# Side-chain swaps in an antibody Fv against Contactin-1

The target is a fibronectin type-III domain of human Contactin-1.

Target sequence: APTEVGVKVLSSSEISVHWEHVLEKIVESYQIRYWAAHDKEEAANRVQVTSQEYSARLENLLPDTQYFIEVGACNSAGCGPPSDMIEAFTKKAPPS

Starting Fv, numbered sequentially along each chain: VH: QVQLVQSGAEVKKPGASVKVSCKASGYTSTSYLINWMRQAPGQGLEWMGWIITDSDSTTYADKFQGRVTFTLDTSISTAYMELSRLRSDDTAVYYCARRSQRRRGLDYWGQGTLVTVSS VL: DVVMTQSPLSLPVTLGQPASISCRSSQSLDYSYGSNSLHWYLQKPGQSPQLLIYLASKRASGVPDRFSGSGSGTDFTLKISRVEAEDVGVYYCMQTRGSTVTFGQGTKLEIK

Folding the sequences together gives this model.
């Protein structure tokens, strides 16, 4: 599983996720699963990036909202066990 | 070596406000939540809410909404809890604690601040 | 809000014997891969609470292996395999599902 998973909250709608690579030749991509805490985990959104990436940007997020994030290492046979789940909170939106 | 050090005990009259500080030292992490709890004499722990250290976003427990304010002074690594319109049943030990993003447990606690509200 | 119910509320135990504390939530605390938003704390007499178990079953740093956590869904258990004098205090479960936090009522562990 990917290690040293961290987040940086960029705005009311974006979170950056970063991790350390899994040092195995069979890793072809990373899948980031994320969902709002008020949603069911089954409705998780997914972002896939190539095995060369150390980070991903999660976009179009709800403001002032708790998100859970997991990172998995994947290949053509599927994804391995995900990282420990990490939480992040988007910033409040500016007043309208 | 993370430590949370709270301000000293306070004695207040009903109707007053109190502001408790929570100074953090030994930070090695970039983002976490400072939670505030209280414990009335002989009673259990009661969550009051939190403030997020990298965005200043706050969440207040319904019971305290409108009476409590959490703030941060990041220049001195200090969080504050201010409770207004104090009543005698606000007498309690007030705690700050850190909640990390990975573990979500409260892994470091302040020593507690006794606030006594009496006429 | 998620209601957390502990049992028993008072737990007298003979030194060296096992102890078990139950915590039940009004809503499921489950996540994928066995991650559960349930944590256990010990508050020793005159001290701040300290984290014992996080995510239902993981021991915090420095916590002896005689402490173990288990459970899923709405039912969770803290076990102490052999109670020692230093284990005296009040034990709390705590949920962190979603945007609120709820503690159980506490279980006071005393040596008989």
């Amino acid at each position: 599983a990917p290690t040293e998973v961290g987040v940086k909250v960029l705005s009311s709608s974006e979170i950056s996720v970063h991790w350390e690579h899994v040092l195995e030749k069979i890793v072809e991509s990373y899948q980031i699963r994320y969902w709002a805490a008020h949603d069911k985990e089954e409705a998780a959104n997914r972002v896939q990036v190539t095995s060369q990436e150390y980070s991903a940007r999660l976009e179009n997020l709800l403001p002032d909202t708790q998100y859970f994030i997991e990172v998995g290492a994947c290949n053509s046979a599927g994804c391995g066990p995900p990282s420990d789940m990490i939480e992040a909170f988007t910033k409040k939106a500016p007043p309208s | 070596q993370v430590q949370l050090v709270q301000s000293g005990a306070e004695v207040k009259k009903p109707g007053a406000s109190v502001k408790v500080s929570c100074k953090a030292s030994g930070y090695t992490s970039t983002s976490y939540l400072i939670n505030w709890m209280r414990q009335a004499p002989g009673q259990g722990l009661e969550w009051m809410g939190w403030i997020i250290t990298d965005s200043d976003s706050t969440t207040y427990a319904d019971k305290f909404q409108g009476r409590v304010t959490f703030t941060l002074d990041t220049s001195i690594s200090t969080a504050y809890m201010e409770l207004s319109r104090l009543r005698s049943d606000d007498t309690a030990v007030y705690y700050c604690a850190r909640r990390s993003q990975r573990r979500r447990g409260l892994d470091y606690w302040g020593q507690g601040t006794l606030v006594t509200v009496s006429s | 809000d998620v209601v957390m119910t502990q049992s028993p509320l008072s737990l007298p135990v003979t030194l060296g014997q096992p102890a078990s504390i139950s915590c039940r939530s009004s809503q499921s605390l489950d996540y994928s891969y066995g991650s559960n938003s349930l944590h256990w704390y010990l508050q020793k007499p005159g001290q701040s609470p300290q984290l014992l178990i996080y995510l239902a079953s993981k021991r915090a740093s420095g916590v002896p292996d005689r402490f173990s956590g288990s459970g899923s869904g709405t039912d969770f258990t803290l076990k102490i395999s052999r109670v020692e004098a230093e284990d005296v205090g009040v034990y709390y479960c705590m949920q962190t599902r979603g945007s609120t936090v709820t503690f159980g009522q506490g279980t006071k562990l005393e040596i008989k």

All structures and effects on binding described here are computed predictions, not measurements.

## Step 1: VL Y31V and R97L

Together, these swaps are predicted to boost binding greatly and become the baseline. VL Arg97 has no steady partner, whereas leucine packs against target Phe68. VL Val31 keeps the tyrosine's contacts with target Phe68 and Met85, and trades packing on Trp35 for a backbone hydrogen bond. Aliphatic side chains appear to suit this hydrophobic patch, though neither swap can be credited alone.

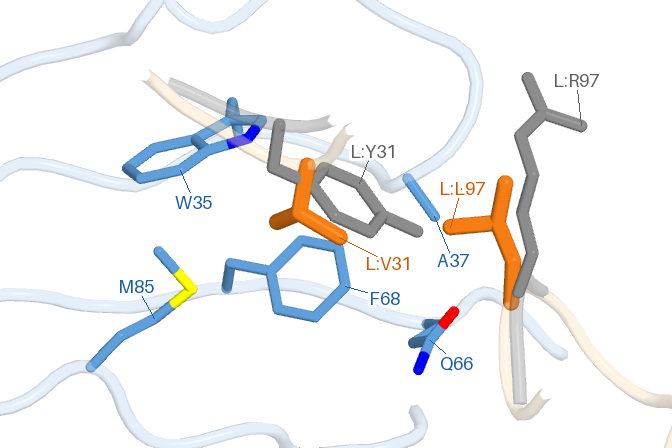
VL Y31V and R97L near target Trp35, Phe68 and Met85, with old side chains in gray overlaid on the new pose, new ones in orange and target residues in blue. The close-ups each come from a single predicted structure, whose polar contacts are dashed; the text counts only contacts that most of the models share.

## Step 2: VH I52Q

VH I52Q leaves predicted binding about level and is not kept. Isoleucine rests on target Phe89, while glutamine only grazes it and Val9. VH Arg99 gains contact with the same ring, perhaps compensating.

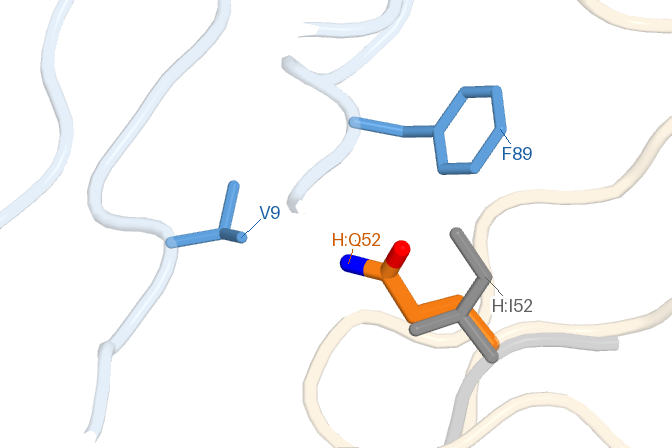
VH I52Q beside target Val9 and Phe89.

## Step 3: VH Q101K and VL T96H

The calculation strongly disfavors this pair. In the baseline, VH Gln101 hydrogen-bonds to the backbone of target Glu87, and the VL Thr96 backbone bonds to target Gln66. The variant cannot be placed reliably, so disruption of either site is only a possible cause.

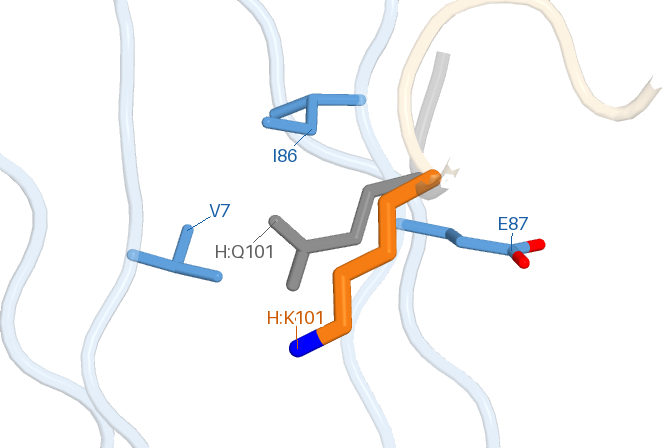
VH Q101K near target Val7, Ile86 and Glu87.

## Step 4: VH S55R, VH T58I and VL G98D

These three swaps are predicted to destabilize the complex severely. Beforehand, VH Ser55 touches target Lys91, while the backbones of VH Thr58 and VL Gly98 bond to target Lys92 and Gln66, respectively. No dependable pose remains. Arginine near two lysines may be repelled, or aspartate may crowd the glycine's site.

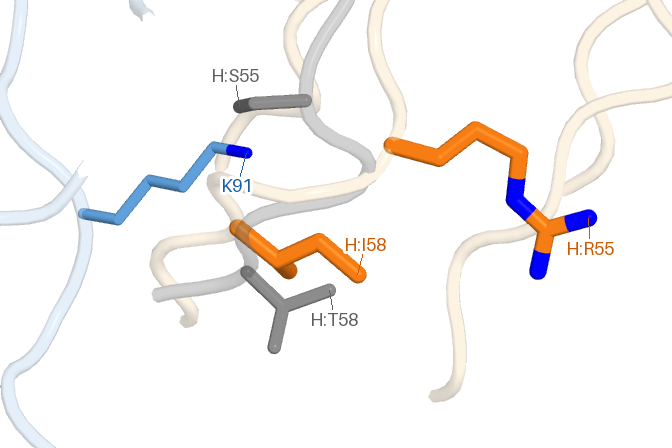
VH S55R and T58I with target Lys91.

## Step 5: VL V31M

With VL V31M alone, the modelled interface deteriorates. Methionine still lies against target Phe68 and Met85, but the backbone hydrogen bond to Trp35 disappears. Compact, branched valine may position the loop better than a long, flexible side chain, and it stays.

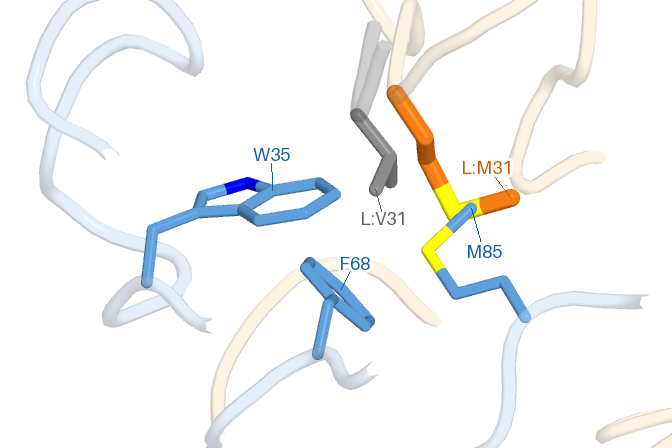
VL V31M among target Trp35, Phe68 and Met85.

## Step 6: VH S100R, VH R104K and VL G98N

Predicted binding diminishes sharply with this combination. In the baseline, VH Ser100 skims target Glu87, VH Arg104 lies across target Phe68 and Glu87, and VL Gly98 bonds to target Gln66. Enlarging the two small residues could distort their loops, but the new arrangement is too uncertain to tell.

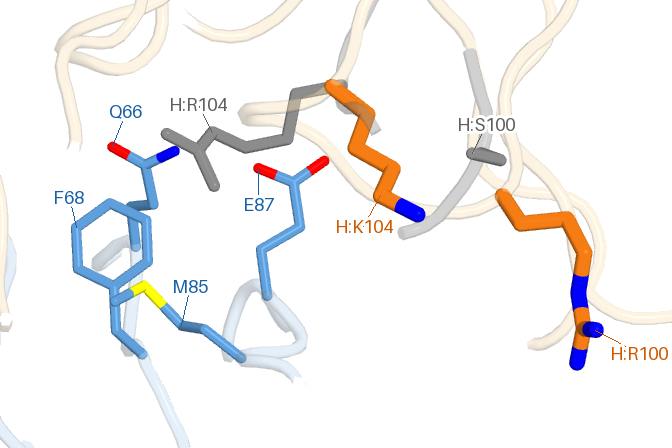
VH R104K and S100R, overlaid on the earlier pose, near target Phe68, Met85 and Glu87.

## Step 7: VL Y33K

VL Y33K is favored by the calculation and joins the baseline. Both residues make the same backbone hydrogen bond to target Glu41, so the contacts do not explain the gain. Longer-range attraction between lysine and the glutamate is one possibility.

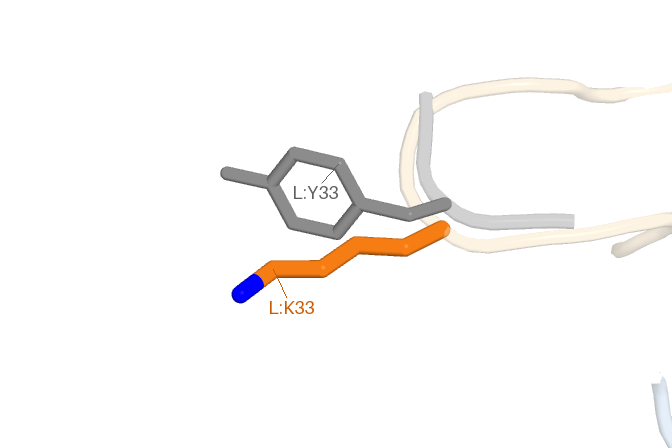
VL Y33K, with no target residue near enough to draw.

## Step 8: VH S55T and R99S

This pair is predicted to diminish binding greatly. VH Ser55 only brushes target Lys91, whereas VH Arg99 forms a salt bridge with target Glu87 that serine cannot replace. Losing that charge pair is the likelier cause, although the variant offers no trustworthy pose to inspect.

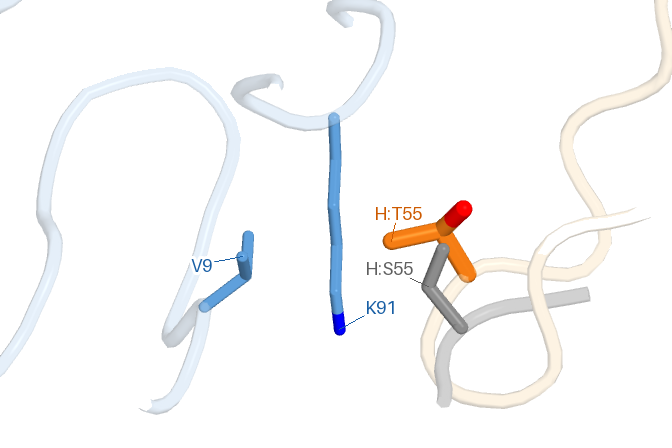
VH S55T near target Val9 and Lys91.

## Step 9: VH Q101N, VH R104F and VL S99T

The modelled interface improves with these swaps, and all three are carried forward. VH Phe104 keeps the arginine's contacts with target Phe68 and Glu87 and adds Met85 and Ile86. VL Thr99 packs against target Phe89, which serine scarcely reaches. The shorter VH Asn101 gives up some of glutamine's contacts but preserves the backbone-to-backbone bond with target Glu87. Better coverage of nonpolar surface plausibly underlies the joint gain.

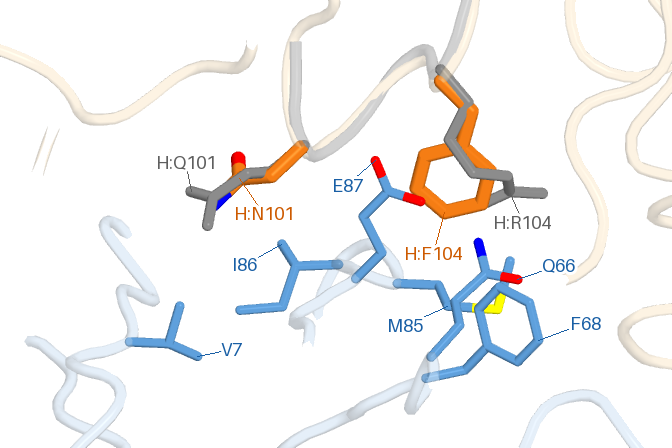
VH R104F and Q101N with target Phe68, Met85, Ile86 and Glu87.

## Step 10: VH S29F, VH S57D and VL D30Q

The calculation is essentially indifferent to this trio, so the baseline stands. VH position 29 and VL position 30 lack steady target contacts before and after. VH Asp57 reaches target Lys91 and bonds to the Lys92 backbone, but contacts lost elsewhere with target Phe89 and Gln66 may cancel the benefit.

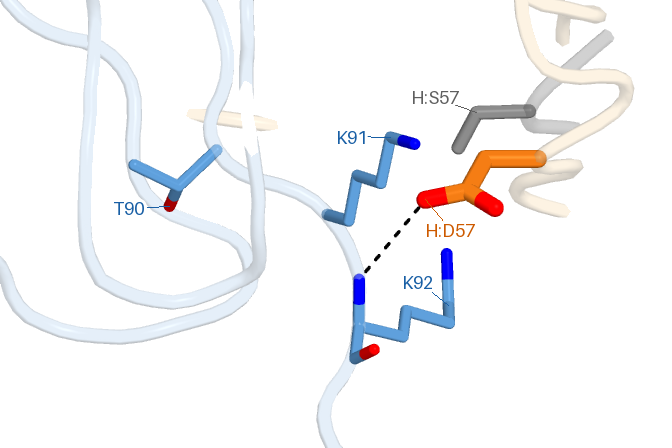
VH S57D beside target Thr90, Lys91 and Lys92.

## Step 11: VH R102H, VL S35Q and VL T99Y

Under these swaps the modelled interface deteriorates markedly. VH His102 retains the arginine's contacts, and VL Gln35 stays peripheral. VL Tyr99 extends beyond target Phe89 to Asp64, Thr65 and Gln66. Meanwhile, VL Lys33 exchanges its backbone bond to target Glu41 for a salt bridge and nears the like-charged target Arg33. The bulky tyrosine may shift VL unfavorably despite its added contacts.

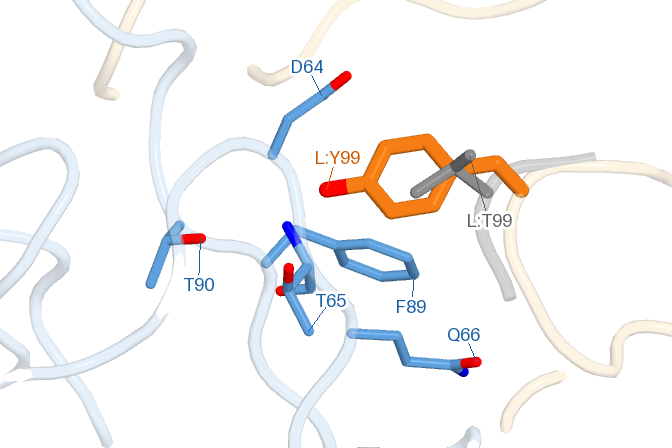
VL T99Y with target Asp64, Thr65, Gln66 and Phe89.

## Step 12: VH R99G and VL S32A

These two swaps are heavily disfavored by the calculation. VL Ala32 touches target Trp35 and Glu41 just as serine does. VH Gly99, however, loses the salt bridge to target Glu87, and VH Asn101 loses its backbone bond to that residue. This again suggests that the arginine anchors its loop.

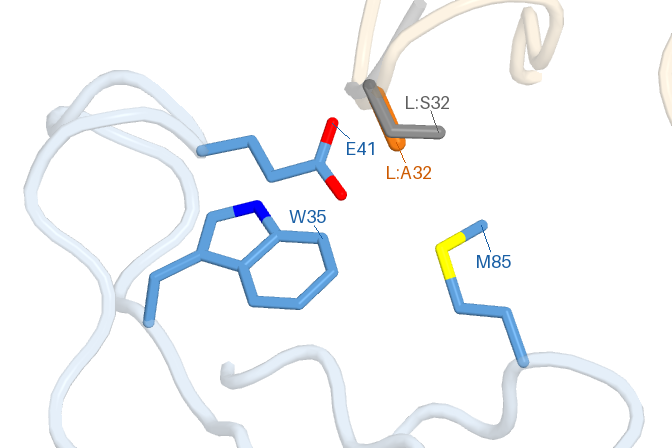
VL S32A near target Trp35, Glu41 and Met85.

## Step 13: VH T59N and F104Y

VH T59N with F104Y is predicted to destabilize the complex. VH Asn59 loses the threonine's hydrogen bond to target Lys92. VH Tyr104 keeps the ring's packing and adds bonds to the target backbone at Met85 and Ile86. Those bonds may not repay the cost of burying a hydroxyl, or the loss at Lys92 may dominate.

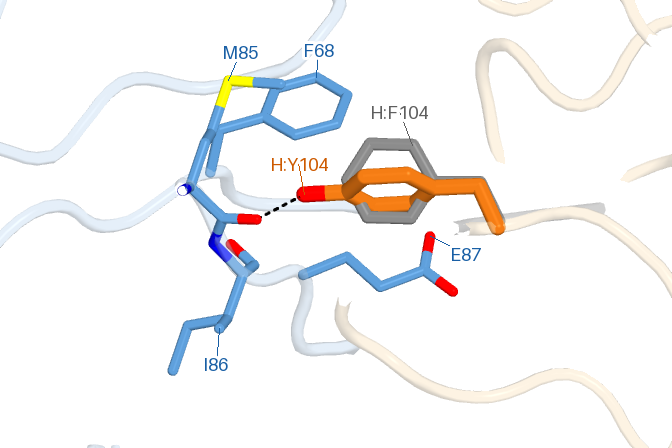
VH F104Y against target Phe68, Met85, Ile86 and Glu87.

## Step 14: VH S100W and VL G98R

This pairing steeply diminishes predicted binding. Two small residues, beside target Glu87 and Gln66 respectively, become very large, and no reliable docking emerges. Crowding is a reasonable inference, and glycine may also permit a backbone shape that arginine resists.

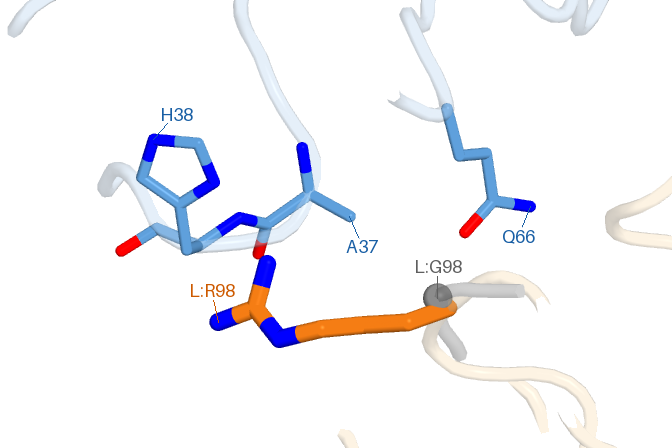
VL G98R, overlaid on the earlier pose, near target Ala37, His38 and Gln66.

## Step 15: VL S32F, T96Q and G98W

A large destabilization is predicted for this set. VL Ser32 normally sits against target Trp35 and Glu41, while the VL Thr96 and Gly98 backbones both bond to target Gln66. Larger side chains may block that close approach, though the variant's placement is unresolved.

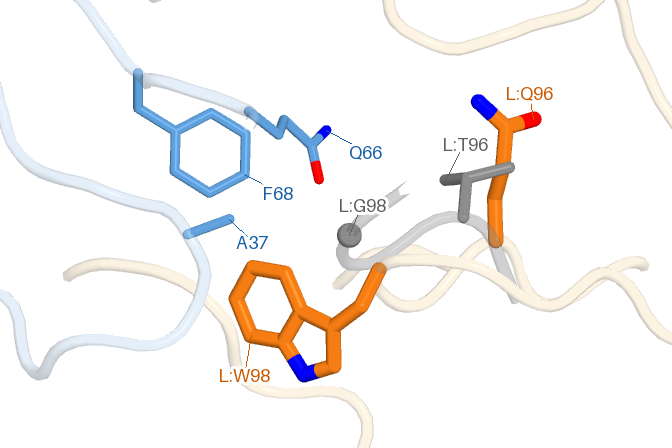
VL G98W and T96Q near target Ala37, Gln66 and Phe68.

## Step 16: VH R99H, VL K33R and VL T96S

The calculation disfavors these swaps by a wide margin. VH His99 fails to engage target Glu87, and nearby VH Asn101 and Arg102 lose their bonds to the target backbone. VL Arg33 gains a salt bridge with target Glu41 but approaches the positive target Arg33. VL Ser96 preserves the bond to target Gln66, so the missing VH arginine is the leading suspect.

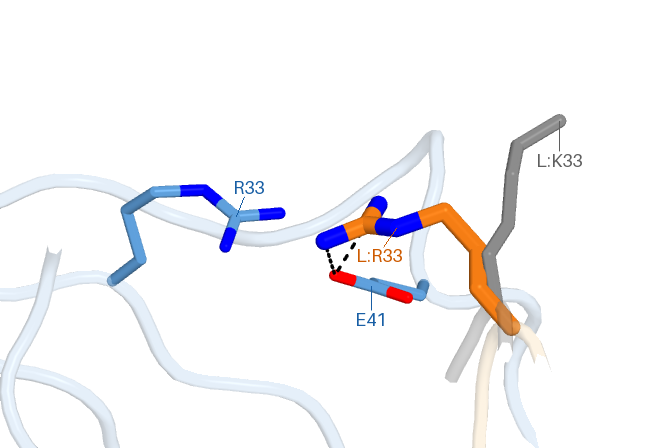
VL K33R with target Arg33 and Glu41.

## Step 17: VH I52D, VH D54N and VL S35V

Together these swaps are predicted to stabilize the complex, and they enter the baseline. Where VH Asp54 has no steady partner, asparagine packs against target Val9 and bonds to the Val7 and Val9 backbone. Its amide can donate hydrogen bonds to a strand's carbonyls, which a carboxylate cannot. That may outweigh VH Asp52 largely withdrawing from target Phe89 and VL Val35 losing a faint contact with target Met85.

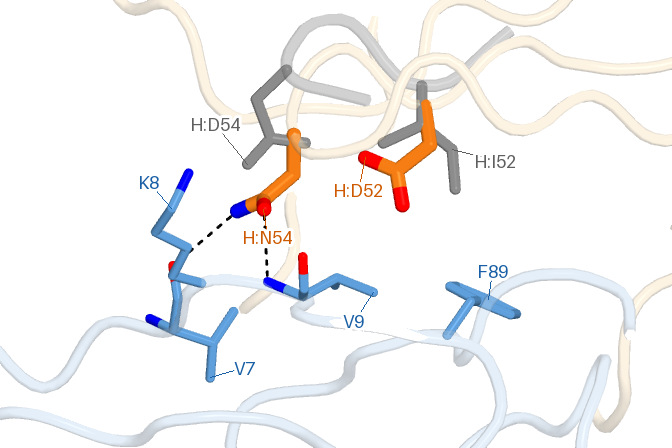
VH D54N and I52D near target Val7, Lys8, Val9 and Phe89.

## Step 18: VH L33F, N54P and R102D

Binding is predicted to diminish with these swaps. VH Phe33 meets target Phe89 as leucine does, but VH Pro54 has no donor for the bonds to target Val7 and Val9. VH Asp102 loses the arginine's bond to the target Val5 backbone and most of its contact with Ile86. Either loss could account for the decline.

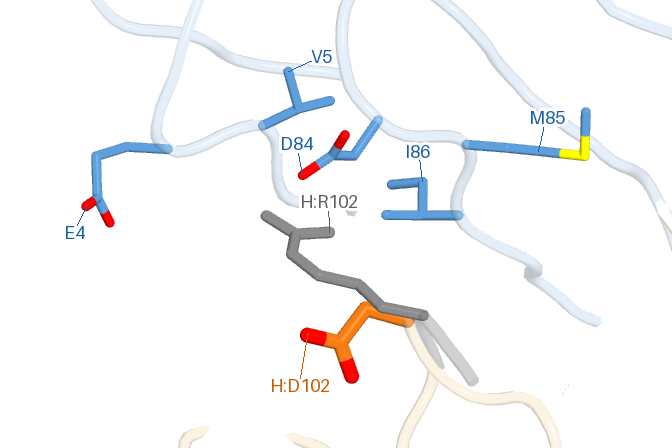
VH R102D near target Glu4, Val5, Asp84 and Ile86.

## The resulting design

The best design is the baseline from step 17, which the calculation strongly favors over the start. It carries VH I52D, D54N, Q101N and R104F, with VL Y31V, Y33K, S35V, R97L and S99T.

Final Fv: VH: QVQLVQSGAEVKKPGASVKVSCKASGYTSTSYLINWMRQAPGQGLEWMGWIDTNSDSTTYADKFQGRVTFTLDTSISTAYMELSRLRSDDTAVYYCARRSNRRFGLDYWGQGTLVTVSS VL: DVVMTQSPLSLPVTLGQPASISCRSSQSLDVSKGVNSLHWYLQKPGQSPQLLIYLASKRASGVPDRFSGSGSGTDFTLKISRVEAEDVGVYYCMQTLGTTVTFGQGTKLEIK

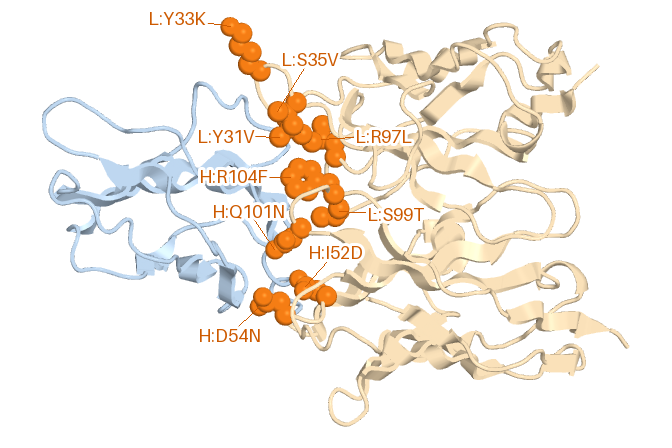
The final complex, with the target in pale blue, the binder in pale orange and side chains changed from the start as orange spheres.

## What this target wants from a binder

The predictions favor nonpolar cover for two target patches: VL Val31, VL Leu97 and VH Phe104 around Phe68, and VH Leu33, VH Trp50 and VL Thr99 on Phe89. Among polar contacts, they favor VH Arg99 paired with target Glu87, and VH Asn54, Asn101 and Arg102 bonded to the target backbone. Compact residues at VL 96 and 98 appear to keep their own backbones within reach of target Gln66.

Single swaps support valine over methionine at VL 31 and lysine over tyrosine at VL 33. The other preferences are less certain because those positions change only in combination, if at all. Even so, every variant that replaces VH Arg99, or enlarges VL Gly98 or VH Ser100, is strongly disfavored by the calculation, making these the first changes to avoid.